The target is a response regulator, or possibly one domain of it, from an unclassified Cyanobium: MSGHQKHLSVAVVDDDPRIRELLALELADLGSTATVYASAEELLVDPQCPGFDLLLLDLVLPGIDGFKALQRLRAKGHQGQIVIISANWNLGRSQQLIAAGANDYIVKTSLLEQLPELLANLLPGLKPCPGQERALQSA

The starting design is an 87-residue minibinder: DYEEFLKDMKEQFIKAAERAVEAMKKNPAKDARKALRELKDEFRRFYKALEEMKEYLENGEEPDEEVIKDMILALLYLKRIIRKLAQ

Computed backbone of the complex, before any changes:
Amino acid sequence: MSGHQKHLSVAVVDDDPRIRELLALELADLGSTATVYASAEELLVDPQCPGFDLLLLDLVLPGIDGFKALQRLRAKGHQGQIVIISANWNLGRSQQLIAAGANDYIVKTSLLEQLPELLANLLPGLKPCPGQERALQSA
Amino acid sequence: DYEEFLKDMKEQFIKAAERAVEAMKKNPAKDARKALRELKDEFRRFYKALEEMKEYLENGEEPDEEVIKDMILALLYLKRIIRKLAQ
Repeated sequence: MSGHQKHLSVAVVDDDPRIRELLALELADLGSTATVYASAEELLVDPQCPGFDLLLLDLVLPGIDGFKALQRLRAKGHQGQIVIISANWNLGRSQQLIAAGANDYIVKTSLLEQLPELLANLLPGLKPCPGQERALQSA
Repeated sequence: DYEEFLKDMKEQFIKAAERAVEAMKKNPAKDARKALRELKDEFRRFYKALEEMKEYLENGEEPDEEVIKDMILALLYLKRIIRKLAQ
């Protein structure tokens, strides 16, 4: 098969290069293309930015943080999915993020379990390589 | 609250480590040995960060963000080990 599924283009913004590398590997394993950014500033000036299907945006960043970046992206009319990722347990912040236009908020430690479903829901005609039988559980 | 964060991270790491060991039992010896080497690396990273975190808390100090990042990274790589073994 050129049996490649249609690729989602995913941006990952995180100031830790180890997280950028890990998420790029996971996204590649799931058939998606990752572009990684060390800062929100780099993402915001990149001409590719409007074309990403999904942004995984770290909340805590030096310079422009994830919340301000989210606000700027939506103010500029970005239509893609924006998911905030964070180590932060602060639930009140999740309400602010959703109100500012985030599609979801995911704690980093749960991200790998949620990533396959997240991608599958963005491409409902495609078959990601799920553990297909679904269901069991994650943890 | 850093104490609650630490408690949660320890619980998640132990649970993931248990799952990794169970997954190793269901894999060829070569793959299990590779996964065990990786697990040892993440175990060292996690427990080093755990001890540093405890020192910050005992001194009433704010933890260095790198310590928090190391704990999260160790857990994520451990979860990746589990996923790779389950393929």

The target site combines a nonpolar patch (I19, L22, L25, L112) with charged and polar residues (D15, D16, R18, E21, E26, D29, K108, T109, E113) and a loop carrying A87 and W89. The binder meets it mainly through helix 3. All structures and binding effects here are computed and would need experimental confirmation. Each step makes replacements in the working design, the best binder so far, and is compared with it.

L73K+K79F probably leaves the binder holding the target much less tightly. Both positions lie in helix 3, and the binder shifts on the site. Position 73 gives up contact with target R18, while F79 trades a salt bridge to target E113 and a hydrogen bond to the T109 backbone for nonpolar contact with L22 and L112. Either replacement could be responsible, and neither is kept.

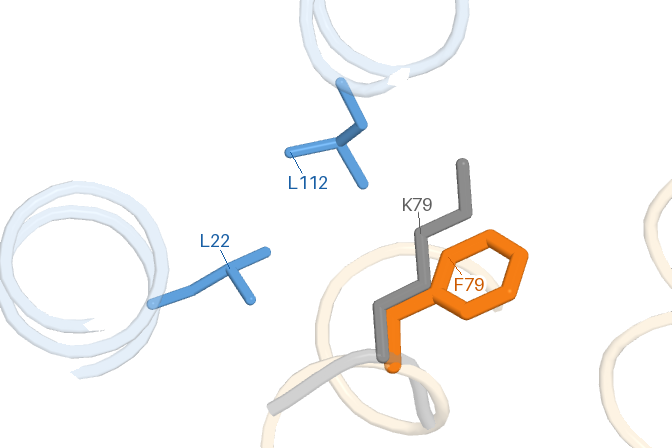
K79F near target L22 and L112, with the old binder overlaid on the new pose, the old side chain gray, the new one orange and target residues blue. Throughout, dashed lines are the polar contacts of just the one model drawn; the text goes by what most predictions agree on, which may be fewer bonds.

With D8N+N27V applied, binding is presumably maintained. Neither position 8, in helix 1, nor position 27, in a loop, has a lasting target contact before or after. The working design is unchanged.

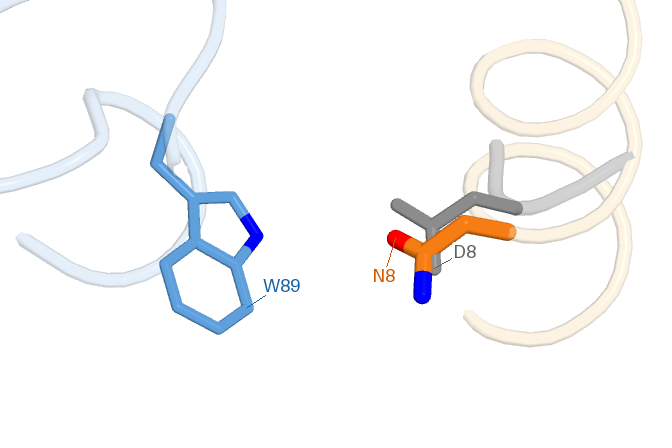
D8N, shown with target W89.

For F5M+L76D, the prediction is a large decrease in binding, and the binder cannot be placed reliably. F5, in helix 1, only grazed target A87, whereas L76, in helix 3, lay against L22, T109 and L112. Burying a carboxylate among those leucines is a plausible cause, though it is not tested alone. The pair is discarded.

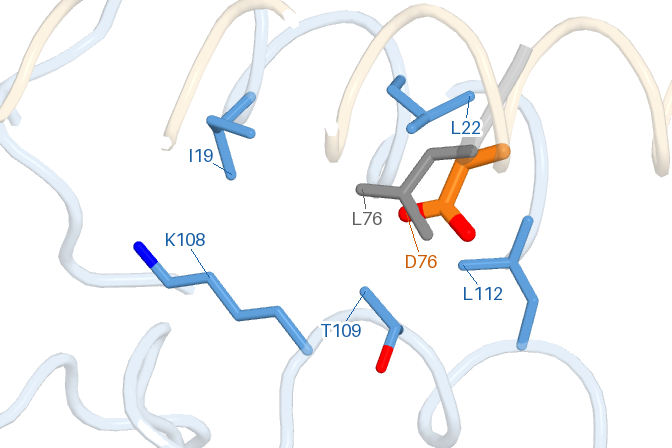
L76D among target I19, L22, K108, T109 and L112.

L75R probably weakens binding greatly, again leaving no dependable model of the complex. The helix 3 leucine rested against target T109, a spot that may not accommodate a long, charged side chain. L75 stays.

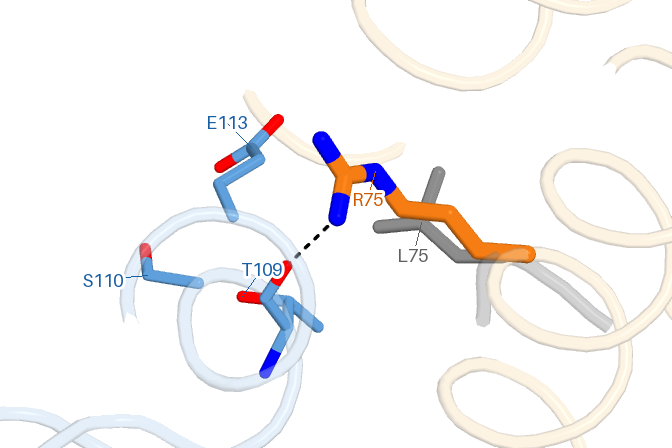
L75R with target T109, S110 and E113.

With R19H+R80E applied, binding is presumably much reduced, and the binder's placement is uncertain. Binder R19, in helix 1, had no persistent contact, but R80, in helix 3, formed salt bridges with target E26 and D29. Glutamate would face like charges there, making it the likelier culprit. Both replacements are dropped.

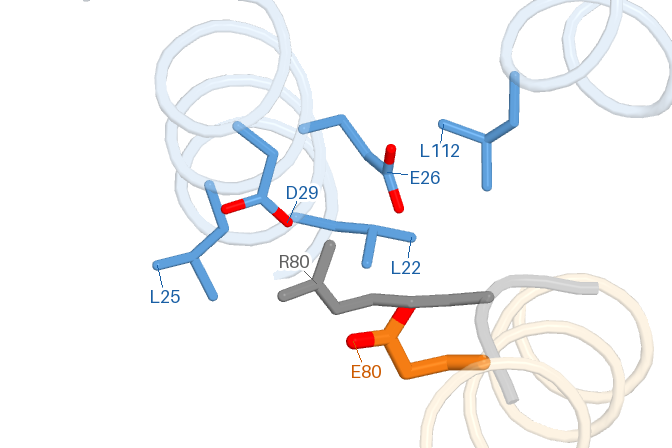
R80E with target L22, L25, E26, D29 and L112.

The expected effect of R45W+K79N is a large decrease in binding. In helix 2, W45 replaces a like-charge approach to target R18 with direct contact, but the salt bridge from binder E66 to R18 disappears. The short N79 keeps none of lysine's links to target T109 and E113. These losses may outweigh the gain, and the pair is set aside.

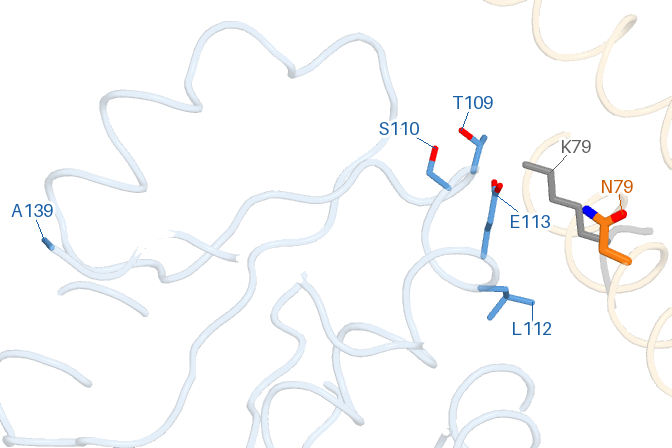
N79 in place of K79, with target T109, S110, L112 and E113.

L73V probably makes the binder hold the target more tightly. Leucine touched target R18, whereas valine touches both R18 and I19. The compact, branched side chain appears to fit this part of the surface better, and V73 enters the working design.

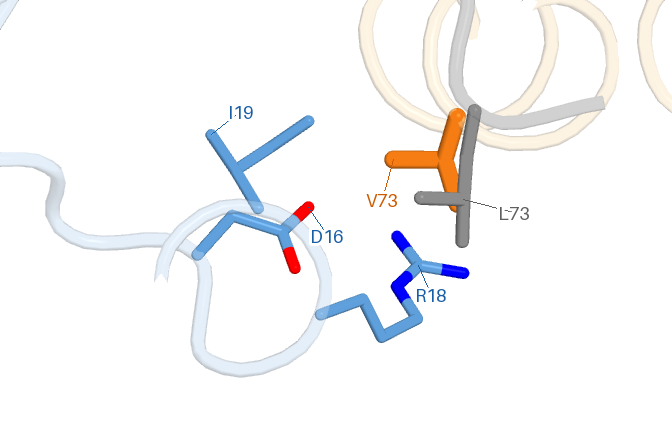
L73V with target D16, R18 and I19.

With I68V+Y77R applied in helix 3, binding is presumably about the same. The smaller V68 loses contact with target W89. R77 gives up tyrosine's hydrogen bond to the target R18 backbone but still lies against L22, perhaps through its long aliphatic stem. The pair is not adopted.

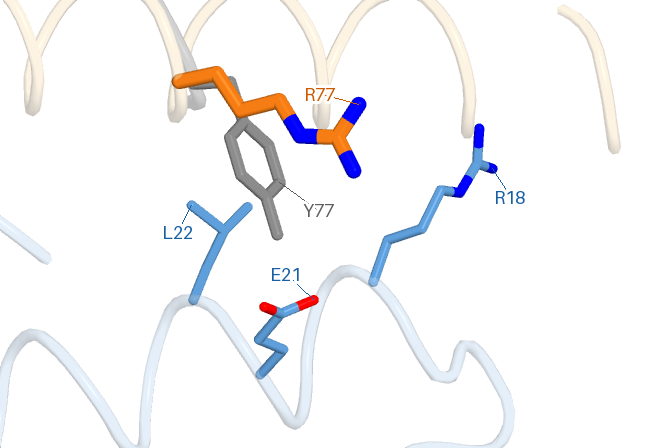
Y77R with target R18, E21 and L22.

For V73E, the predicted change is a decrease in binding. Glutamate keeps contact with target R18 and I19 and forms a salt bridge to R18, but it also brings a negative charge close to target D16, and binder D70 loses its own bridge to R18. Repulsion and competition may outweigh the new ion pair, so V73 remains.

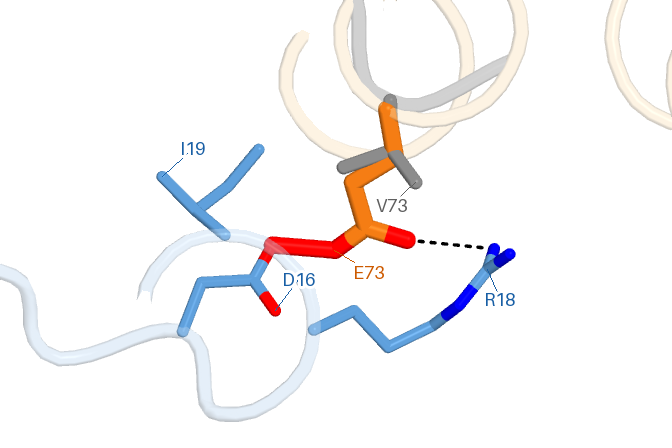
V73E with target D16, R18 and I19.

K69R+K79Y, both in helix 3, probably loosens binding. R69 touches target D16 but lacks lysine's salt bridge to D15. Y79 merely brushes target T109, without the hydrogen bond or the bridge to E113. Either loss could account for the result, and both lysines stay.

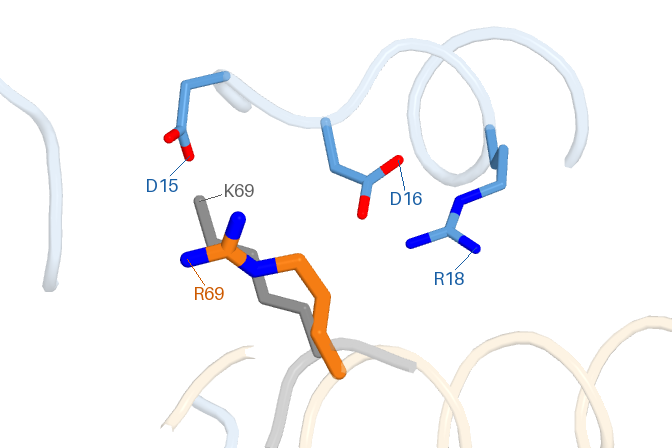
K69R with target D15, D16 and R18.

With K79R applied, binding is presumably much reduced. Arginine preserves the positive charge and the hydrogen bond to the target T109 backbone, yet loses both the contact and the salt bridge with E113. This single replacement suggests that lysine's geometry matters as well as its charge, consistent with the loss of that bridge in every other variant at 79. K79 is retained.

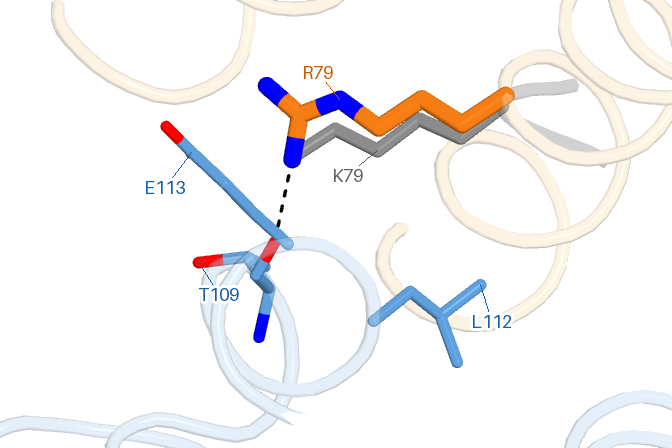
K79R with target T109, L112 and E113.

The computed effect of Y2F, in helix 1, is a decrease in binding. Tyrosine lay against target W89, while phenylalanine makes no lasting contact, and binder R83 no longer rests against target E26 and D29. The hydroxyl may help position the ring, although the contacts do not show how. Y2 stays.

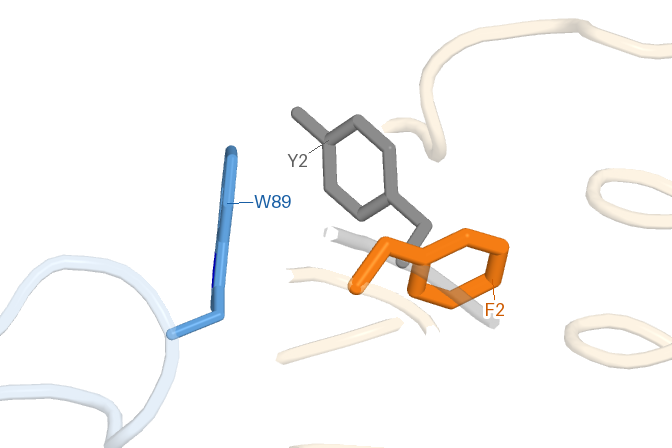
Y2F with target W89.

E66Q+Y77W probably tightens binding. In helix 3, neutral Q66 removes a negative charge near target D16. W77 keeps the hydrogen bond to the target R18 backbone and extends its contact from L22 to E21 and L25, as suits a broader ring. Less repulsion and more buried surface may both contribute, but their shares cannot be separated. Both join the working design.

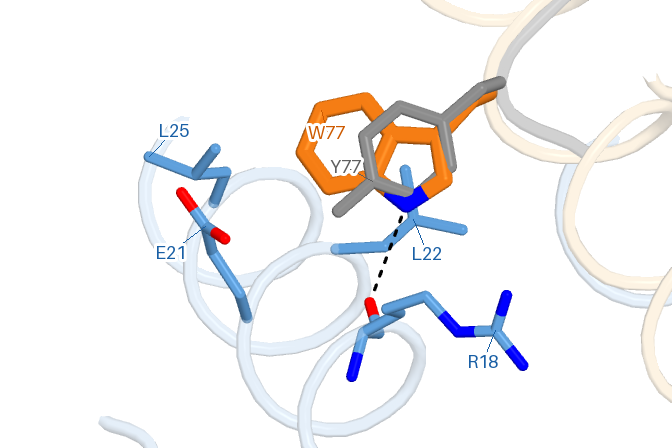
Y77W with target R18, E21, L22 and L25.

With F5H+K69A applied, binding is presumably reduced. Histidine keeps the contact that F5 now makes with target W89, but alanine loses the salt bridge to D15 and scarcely reaches D16. The missing lysine is the more evident explanation, though it is not isolated here. Neither replacement is kept.

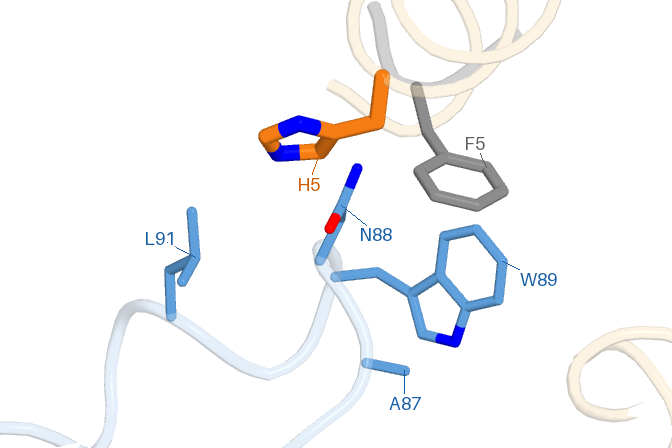
F5H with target A87, N88, W89 and L91.

For N27V, now on its own, the prediction is a decrease in binding. Neither side chain at this loop position engages the target, so the contacts do not explain the result or why it differs from that of D8N+N27V in the starting design. N27 remains.

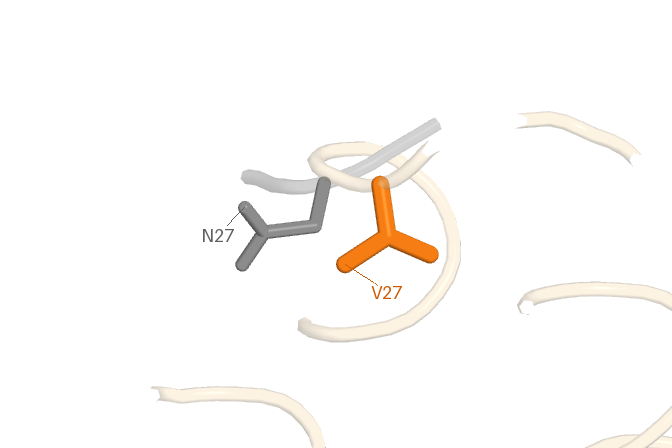
N27V, with no target residue close enough to be drawn.

W77I probably leaves the binder less tightly bound. Isoleucine still touches target L22 but loses E21, L25 and the hydrogen bond to the R18 backbone. Nonpolar character alone seems insufficient here, and the side chain may need greater reach. W77 is retained.

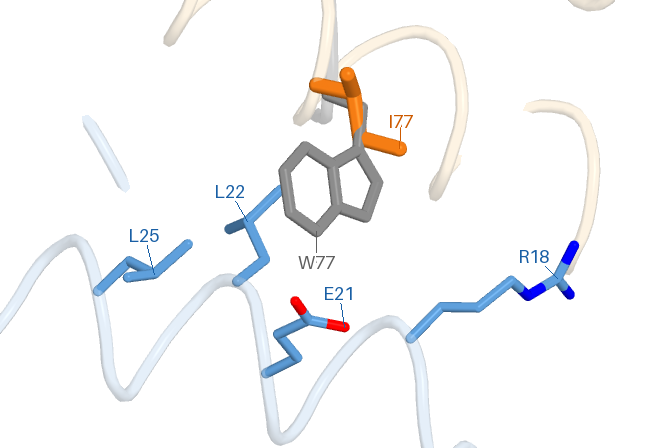
W77I with target R18, E21, L22 and L25.

With F5L applied, binding is presumably little changed. Leucine only grazes target N88, and both position 5 and binder Y2 lose contact with W89. Those contacts therefore seem dispensable, which also cautions against attributing the Y2F result to W89 alone. The working design keeps F5.

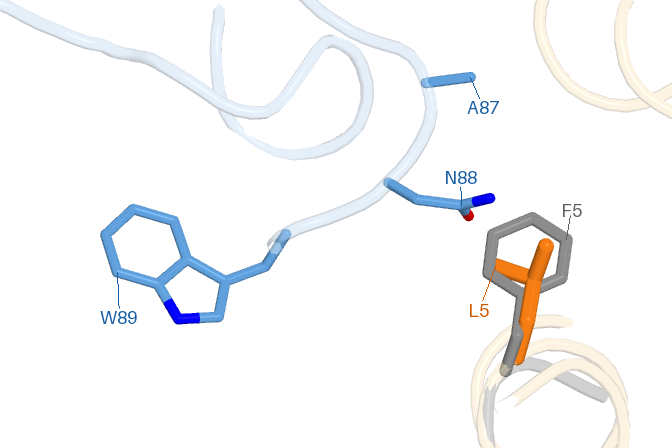
F5L with target A87, N88 and W89.

The best design overall carries E66Q+L73V+Y77W and is predicted to bind far better than the start, with a confidently modelled interface: DYEEFLKDMKEQFIKAAERAVEAMKKNPAKDARKALRELKDEFRRFYKALEEMKEYLENGEEPDEQVIKDMIVALLWLKRIIRKLAQ

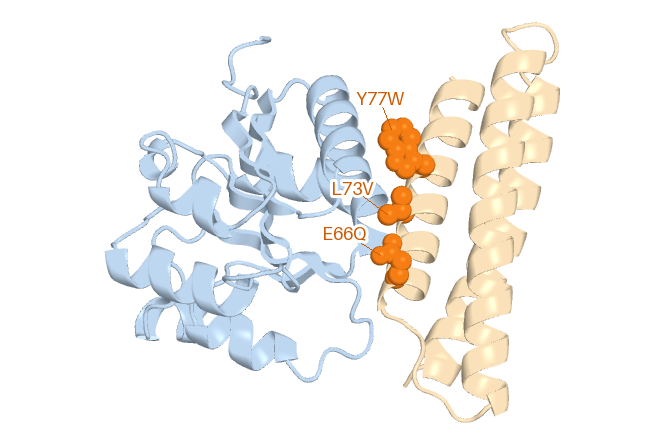
The final complex, with the target pale blue, the binder pale orange and side chains that differ from the start as orange spheres.

The predictions favor a binder whose helix 3 presents a nonpolar face: compact valine at 73 against target R18 and I19, leucine at 75 against T109, and leucine at 76 against L22, K108 and L112, with I72 beside A87 and K108. At 77 they favor tryptophan, which spans target E21, L22 and L25 and hydrogen-bonds to the R18 backbone, in a design that also has neutral glutamine at 66.

Around this face, the favored charges complement the target's. Binder K69 pairs with target D15, binder D70 with target R18, and binder R80, R83 and K84 with the acidic patch of E26 and D29. Position 79 appears to need lysine specifically, to engage both target E113 and the T109 backbone. Helix 1 is best left with tyrosine at 2, while position 5 tolerates leucine.

The predictions argue against glutamate at 73, arginine at 75 or 79, isoleucine at 77 and, less clearly, valine at 27. On the evidence of paired replacements only, they also discourage acidic residues at 76 or 80 and the loss of lysine at 69.